# Reshaping a minibinder against a YhgA-like protein

The starting design is an 82-residue helical minibinder that lies across a helical patch on a bacterial YhgA-like domain-containing protein, a putative transposase. All structures and binding changes described here come from computation, and none has been checked by experiment.

Target sequence: MKLSKICSMNNENTSTSSMNDVSNPHDKLFRETWSNLENARSFLHHYLPHDVLRLMDLDTLEISKDSFVEKELSDYYSDMLYKVMLSGKPGFVHVLFEHKSYYDKHVHLQILEYMVKIWRLFIKQQKKKKEALPIVIPLLICHGKRSWPEDKVRLSSFLSGPVDELSGYIPDFGFQLHDLTRFTDKDIKGTVMARVVLLLFKHVFDPDLQKKLPAILSLMKSLMEKETGLQYLETVLRYLFNTMDDISAEAIREVAEQALSAKEGEYIMTLAERLRKEGEIRGEIRGKLEGKLEGKLEGKLEGKLEGLMDAIELGMILKFPDQVDQVMAEVKKIKDLDTLIKIKEAIKTAKDVSEIL

Starting binder: GAPNFTASDARRALIAAARGDDEEVARFIRILGGESPVFERALRLARRAGEFFGRREAEDHLNSWSEEEMERFAERVRREAQ

The two are predicted to dock like this:
């Protein structure tokens, strides 16, 4: 079954199956956290400048299910679109989360494309075609190995030529930048869920993440007092097991017992064992497929001969089932591709096996 | 075990296997409702022929078999799956 899913993935790269969930754990954790209105409102409150916040009515905040990141870029970016009133007029905040710290000097073009797409969506959804276009506030969050250049947040910084003299023709804009590599852990603010996720993102490429887990998990203690805390703990554990190669379930249990309680430690061990078993099963199936394909790559002609022999055997099963082994014993001695092709075609018209060999 | 497994089901399952369409293969296995060693062997061979010899060639091969030949195969599969 896993072998065929791997082949299907080559043909169906847009599936929302469990394979997609495993392949982009950063996006999944991002969406599960910031598709919650309380988390989103808290995030915008702490991370937008005061000059923007005083114009914004966070009580009107709505989360949109629209996403603009292309499938080709989904390994590198996640986004959320929020609707909000700005001084009594409709507006948007578009949050772009860059997961792998690949500085793209053309990110301003990408953000502009998303702003245009947001405006086109707004026009399409209007009941009255006379409304002015809303302001879109772009926000970029990055958590990679390299810091973002602070002086490169305006589009005009990336244009050549007489920018000042031709400013009237330039659609200049800036974005709000939050580069987590420049934050201390104490600078991370917000709801418990948002702080945990931002700390995980900040440290996910840090070789010492496991050393930081006690402090991160201890933030969740107050969350465990709430009914939904165990659901969020499961979300965090799934992220850790999908992004950290050598994390020990026992190490997580010890941290959880010290930071939370023995009850949560037992729950973590049960869940971690289930998740590890799922990962071992998935890896075992993939390893069998990869080993077979590697062997055939070194002998591409040998693989084609074996596949042709498989087609011959299939034909024998269908037409001369009592003589399959007899015929295949002789067919396996043949190393000439043209001869095997002739045998495959002869099975179609043969009245008995003497016409095949 | 195999109340309604037809010659058409057998051919379509083998073609699906040659294409690498394991969801469709699983559907026909559910229609059969039991185990058939000859069917499992044929499905494995069809898949390998599609992957290593050629997907189009394996499909053409499977489409060339007569309805009578497929019915004899399906009869054997049903007998094994009872």

The target residues at the site are all numbered above 300, so they are easy to tell from the binder's. On the binder's third helix, Arg41 forms salt bridges with Glu313 and Asp325, and Arg48 pairs with Asp310. Leu45 rests against Asp310, Glu313 and Leu314, Ala49 meets Ala311, and Phe53 lies over Gly307 and Leu308.

The fourth helix brings His61, Leu62 and Ser64 to the surface, and Trp65 in the following loop covers the area around Gly315. From the fifth helix, Glu69 pairs with Lys319, Met70 and Phe73 meet Leu318, and Arg76 reaches Pro321.

Each variant is built on the baseline, the best design so far, and compared with it.

## Asp22 to Ala and Glu69 to Lys

The short version for Asp22 to Ala with Glu69 to Lys: binding is predicted to be worse. Asp22, on the second helix, has no lasting contact with the target, while Glu69 forms a salt bridge with Lys319.

The variant cannot be placed reliably on the target, so its contacts are unknown. A lysine facing Lys319 would plausibly turn attraction into repulsion, but the substitution at position 22 may contribute too. Neither is kept.

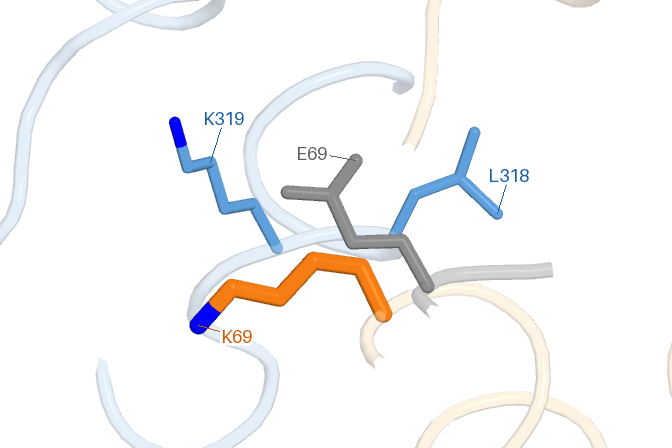
Glu69 to Lys beside target Leu318 and Lys319, with the old side chain in gray, the new one in orange and the target's residues in blue. Only one of the repeated predictions is pictured each time, with dashes for its possible hydrogen bonds; some don't hold up in repeat predictions, and the text doesn't count them.

## Ala42 to Thr and Arg47 to Val

In the presence of Ala42 to Thr and Arg47 to Val, modelled binding appears diminished. Both sit on the third helix, where Ala42 only grazes Leu314 and Arg47 makes no consistent target contact.

Here too the binding arrangement is uncertain. Threonine and valine branch close to the backbone and suit helices less well than the residues they replace, so they may unsettle this one. The starting design remains the baseline.

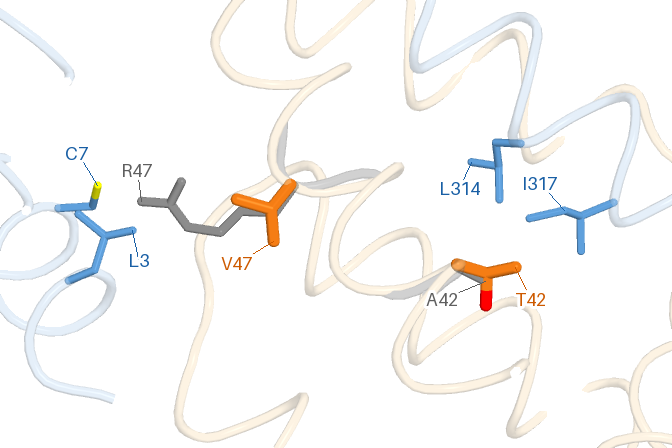
Arg47 to Val and Ala42 to Thr, overlaid on the earlier design's pose, with target Leu3, Cys7, Leu314 and Ile317.

## Ser64 to Gln

Here's my read on Ser64 to Gln: probably no real difference in predicted affinity. Ser64, on the fourth helix, rests against Lys348. The longer glutamine keeps that contact and adds a hydrogen bond to it.

However, the binder shifts, and His61 loses its hydrogen bond to the backbone of Ala311. The gain and loss may cancel out. Serine stays.

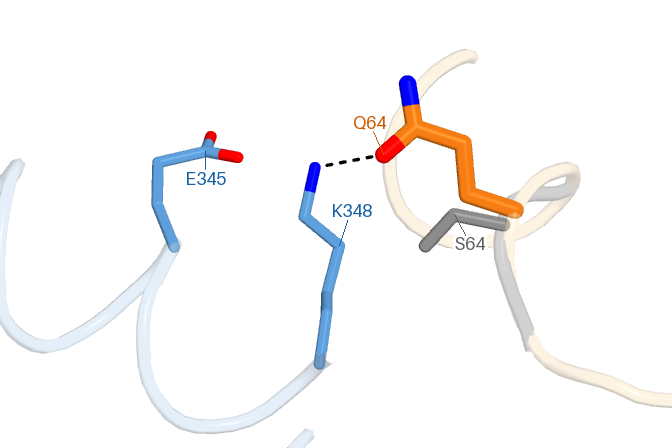
Ser64 to Gln beside target Glu345 and Lys348.

## Ala58 to Met

Incorporating Ala58 to Met is expected to boost affinity substantially. Ala58, on the fourth helix, has no regular contact with the target, whereas methionine reaches Ala311. Its long, flexible, nonpolar side chain probably fills space left open over that small target residue.

The binder also resettles. His61 now touches Lys348, Ser64 trades packing against Lys348 for a hydrogen bond, and Arg76 bonds to the backbone of Ile317. Meanwhile, His61 loses its bond to Ala311, and Leu62 eases away from Leu314. This variant becomes the baseline.

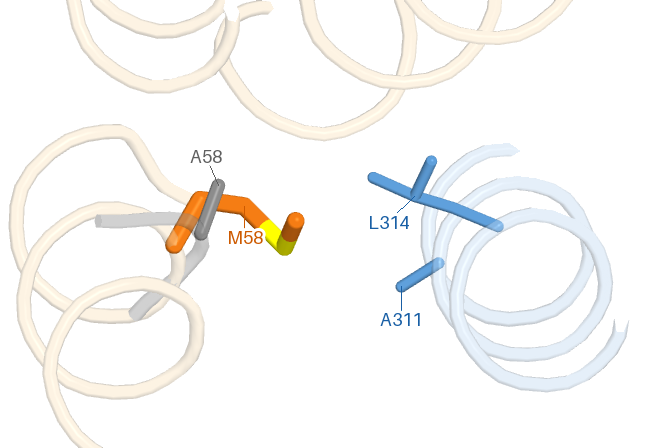
Ala58 to Met beside target Ala311 and Leu314.

## Met58 to Val

The short version for Met58 to Val: much worse predicted binding. Methionine lies against Ala311, but with valine there is no dependable picture of the complex.

Valine is also nonpolar, so that property alone seems insufficient. Both alanine and valine are short, which suggests that reach matters here. Met58 is retained.

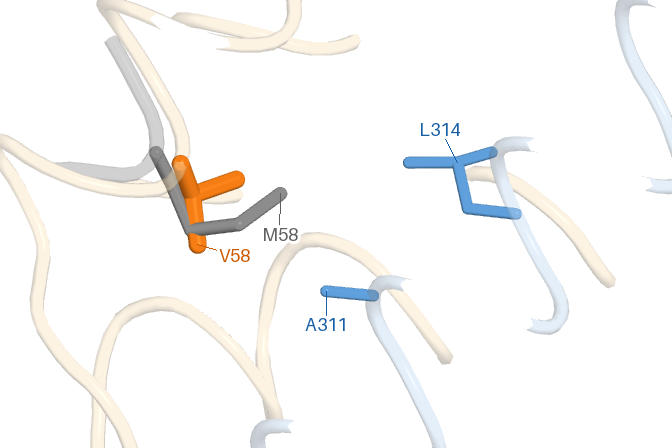
Met58 to Val, overlaid on the earlier design's pose, with target Ala311 and Leu314.

## Leu62 to Ala

With Leu62 changed to Ala, computed binding appears weaker. In the baseline this fourth-helix leucine only brushes Leu314, and alanine holds no contact at all.

As the binder moves, His61 leaves Lys344 and Lys348 and regains its bond to Ala311, Ser64 loses its hydrogen bond to Lys348, and Trp65 picks up Leu314. Leucine's bulk may help seat the helix even though its direct contact is slight. The baseline keeps Leu62.

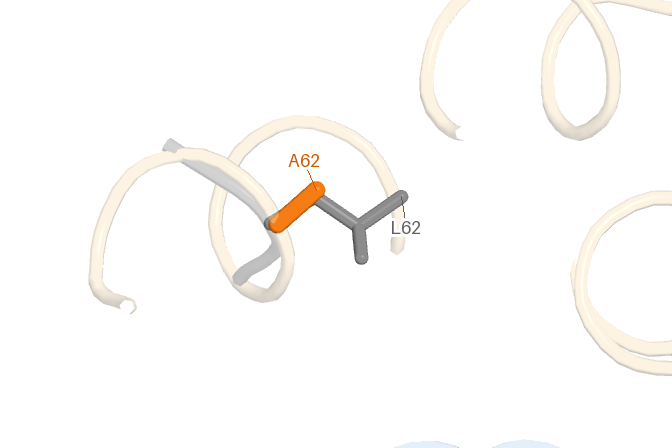
Leu62 to Ala, with the old binder overlaid on the new pose and no target residue near enough to draw.

## Ala42 to Thr and Leu62 to Arg

My read on Ala42 to Thr with Leu62 to Arg: probably a large loss in predicted affinity. Both original residues skim Leu314. Thr42 now presses against Leu314 and Ile317, while Arg62 finds no stable partner on the target.

In the shifted complex, Arg41 loses its salt bridge to Asp325, Ala49 leaves Asp310, and Phe53 leaves Lys304. Binder Glu57 pairs with Lys344 but also approaches the like-charged Glu345. Threonine may crowd the interface, or arginine may fit poorly in leucine's nonpolar place, but their effects cannot be separated. Both are dropped.

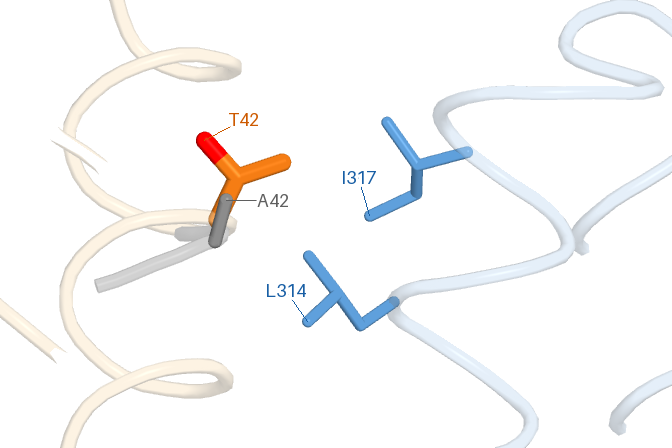
Ala42 to Thr beside target Leu314 and Ile317.

## Phe73 to His

Incorporating Phe73 to His is not expected to alter affinity appreciably. From the fifth helix, phenylalanine touches Ile317 and Leu318, while the smaller, more polar histidine touches only Leu318.

A ring against Leu318 may be enough at this position. With no clear advantage to the change, Phe73 stays.

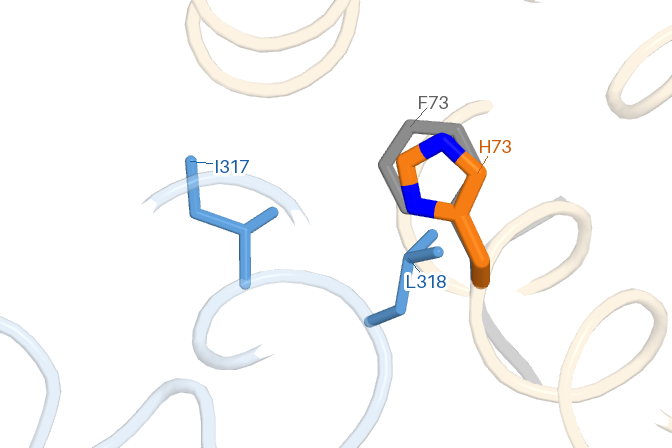
Phe73 to His beside target Ile317 and Leu318.

## Phe52 to Arg

The short version for Phe52 to Arg: likely no change in modelled binding. Phe52, on the third helix, makes only glancing contact with Gly303, Lys304 and Gly307. Arginine forms a salt bridge with Glu306 instead.

Charged groups give up favorable interactions with water when they pair, which may explain why the new bridge brings no net benefit. The baseline is unchanged.

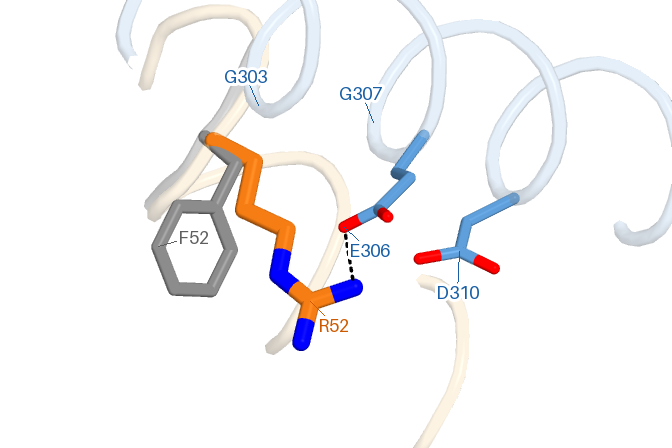
Phe52 to Arg beside target Gly303, Glu306, Gly307 and Asp310.

## Trp65 to Ile

In the presence of Trp65 to Ile, predicted binding appears essentially unaffected. The loop tryptophan spans Gly315, Leu318, Lys319, Ile347 and Lys348. Isoleucine retains just Leu318 and Lys319.

The binder adjusts, bringing Leu14 on its first helix against Leu318. His61 moves from Lys348 to touch Ala311 and bond to its backbone, and Ser64 loses its hydrogen bond. The added contacts may compensate for the smaller side chain. The substitution is not carried forward.

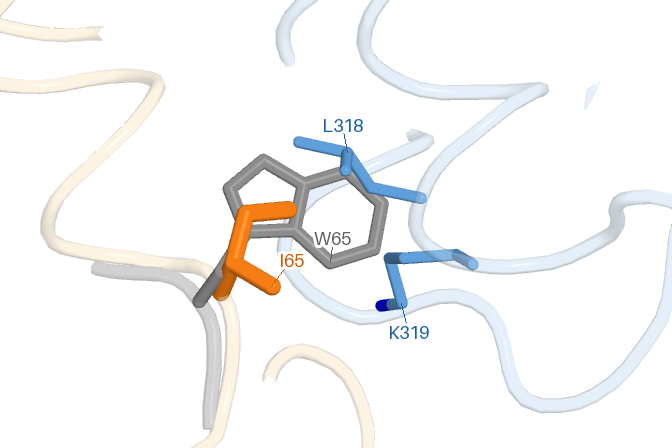
Trp65 to Ile beside target Leu318 and Lys319, with the old binder overlaid on the new pose.

## Leu45 to Trp

Here's my read on Leu45 to Trp: probably a loss in computed affinity. On the third helix, tryptophan keeps leucine's contacts with Asp310, Glu313 and Leu314 and extends to Ile317.

The binder shifts so that Leu14 meets Leu318 and Arg41 meets Val324, but the fifth helix loosens. Met70 leaves Leu318, Phe73 leaves Ile317, and Arg76 loses its bond to the Ile317 backbone. The large ring seems to gain its place at its neighbors' expense. Leu45 stays.

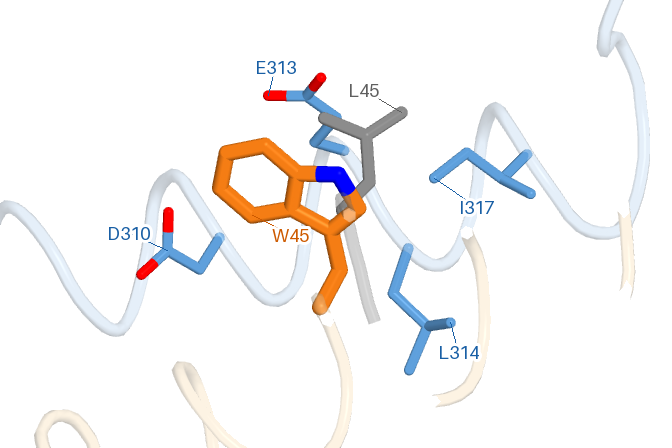
Leu45 to Trp beside target Asp310, Glu313, Leu314 and Ile317.

## Arg76 to His

Changing Arg76 to His is predicted to reduce affinity. In the baseline, this fifth-helix arginine hydrogen-bonds to the backbones of Ile317 and Leu318 and leans on Pro321. Histidine sustains none of these contacts, and the binder shifts.

It is probably too short to reach the backbone oxygens near the end of the target helix. Arg76 is kept.

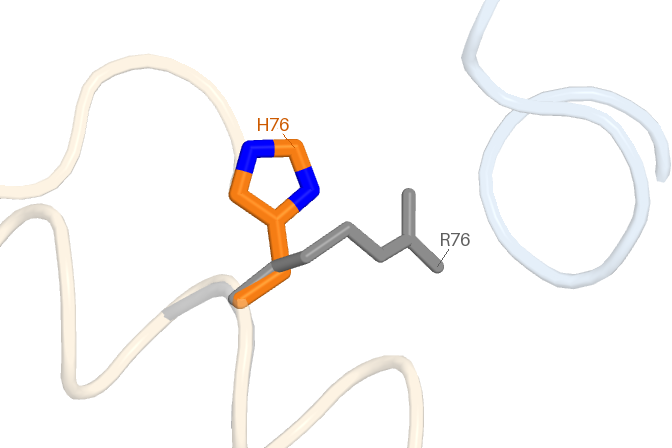
Arg76 to His, with the old binder overlaid on the new pose and no target residue within drawing range.

## Phe53 to Tyr and Trp65 to Phe

The short version for Phe53 to Tyr with Trp65 to Phe: better predicted binding. Tyr53 touches Lys304, Gly307, Leu308 and Lys344, just as phenylalanine does. Phe65 gives up Lys348 but keeps tryptophan's other partners, including Ile347, which isoleucine loses.

The binder rearranges much as it does with Ile65: Leu14 meets Leu318, His61 moves from Lys348 to Ala311, and Ser64 loses its hydrogen bond. A smaller ring at 65 may permit this fit while preserving nonpolar contact, though tyrosine could contribute as well. Neither substitution is tested alone, and both enter the baseline.

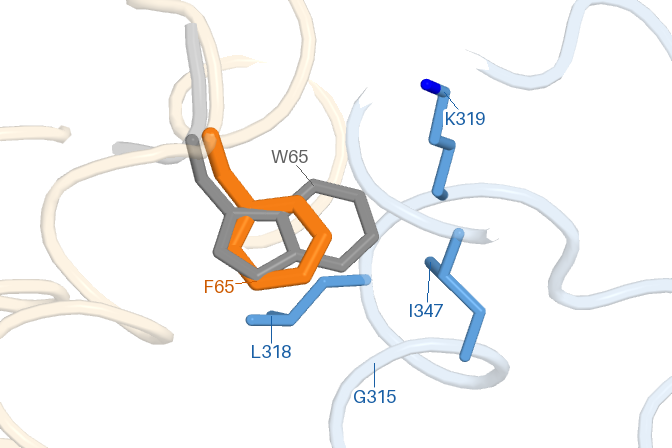
Trp65 to Phe beside target Gly315, Leu318, Lys319 and Ile347, with the old binder overlaid on the new pose.

## His61 to Phe

With His61 changed to Phe, modelled binding appears enhanced. On the fourth helix, histidine touches Ala311 and Lys344 and hydrogen-bonds to the Ala311 backbone. Phenylalanine cannot make that bond, and lies against Gly315, Lys344 and Lys348.

Glycine leaves room for a flat ring, and lysines offer long nonpolar stems. Covering that surface is plausibly worth more than the lost hydrogen bond. Phe61 is carried forward.

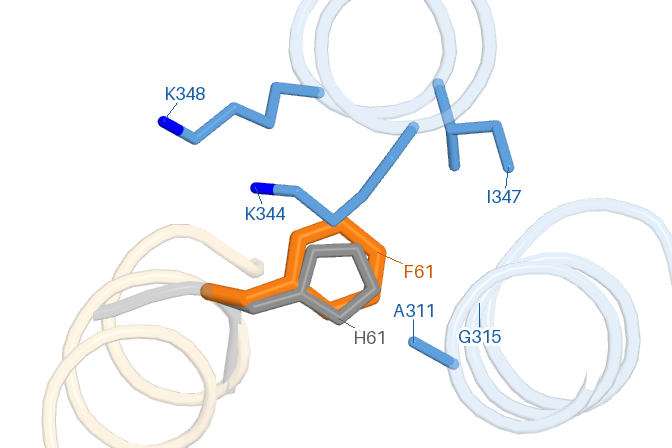
His61 to Phe beside target Ala311, Gly315, Lys344, Ile347 and Lys348, with the old binder overlaid on the new pose.

## The design with Tyr53, Met58, Phe61 and Phe65

The best design in the series combines Ala58 to Met, Phe53 to Tyr, Trp65 to Phe and His61 to Phe. It is predicted to bind far better than the starting design, and its interface is modelled with confidence.

Final binder: GAPNFTASDARRALIAAARGDDEEVARFIRILGGESPVFERALRLARRAGEFYGRREMEDFLNSFSEEEMERFAERVRREAQ

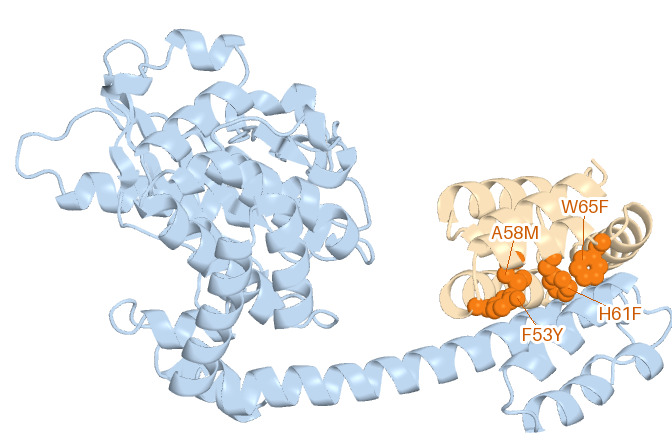
The whole final complex, with the target in pale blue, the binder in pale orange and the side chains that differ from the start as orange spheres.

## What this target wants from a binder

The predictions favor well-fitted nonpolar side chains over the target's small helical residues: a long methionine at binder position 58 against Ala311, and phenylalanine at 61 against Gly315. Tyr53 and Phe65 are favored as a pair, and leucines at 45 and 62 suit the surface around Leu314.

Around this center, the favored design keeps Arg41 and Arg48 opposite acidic residues, Glu69 opposite Lys319, and the long Arg76 within reach of the target backbone. Positions 52, 64 and 73 tolerate the alternatives tried, and 65 accepts isoleucine.

The predictions argue against short side chains at 58, 62 and 76, and against tryptophan at 45. Thr42, Val47, Arg62, Lys69 and Ala22 also warrant caution, although each appears only in paired substitutions. An added contact is best judged together with what the rest of the interface gives up to make it.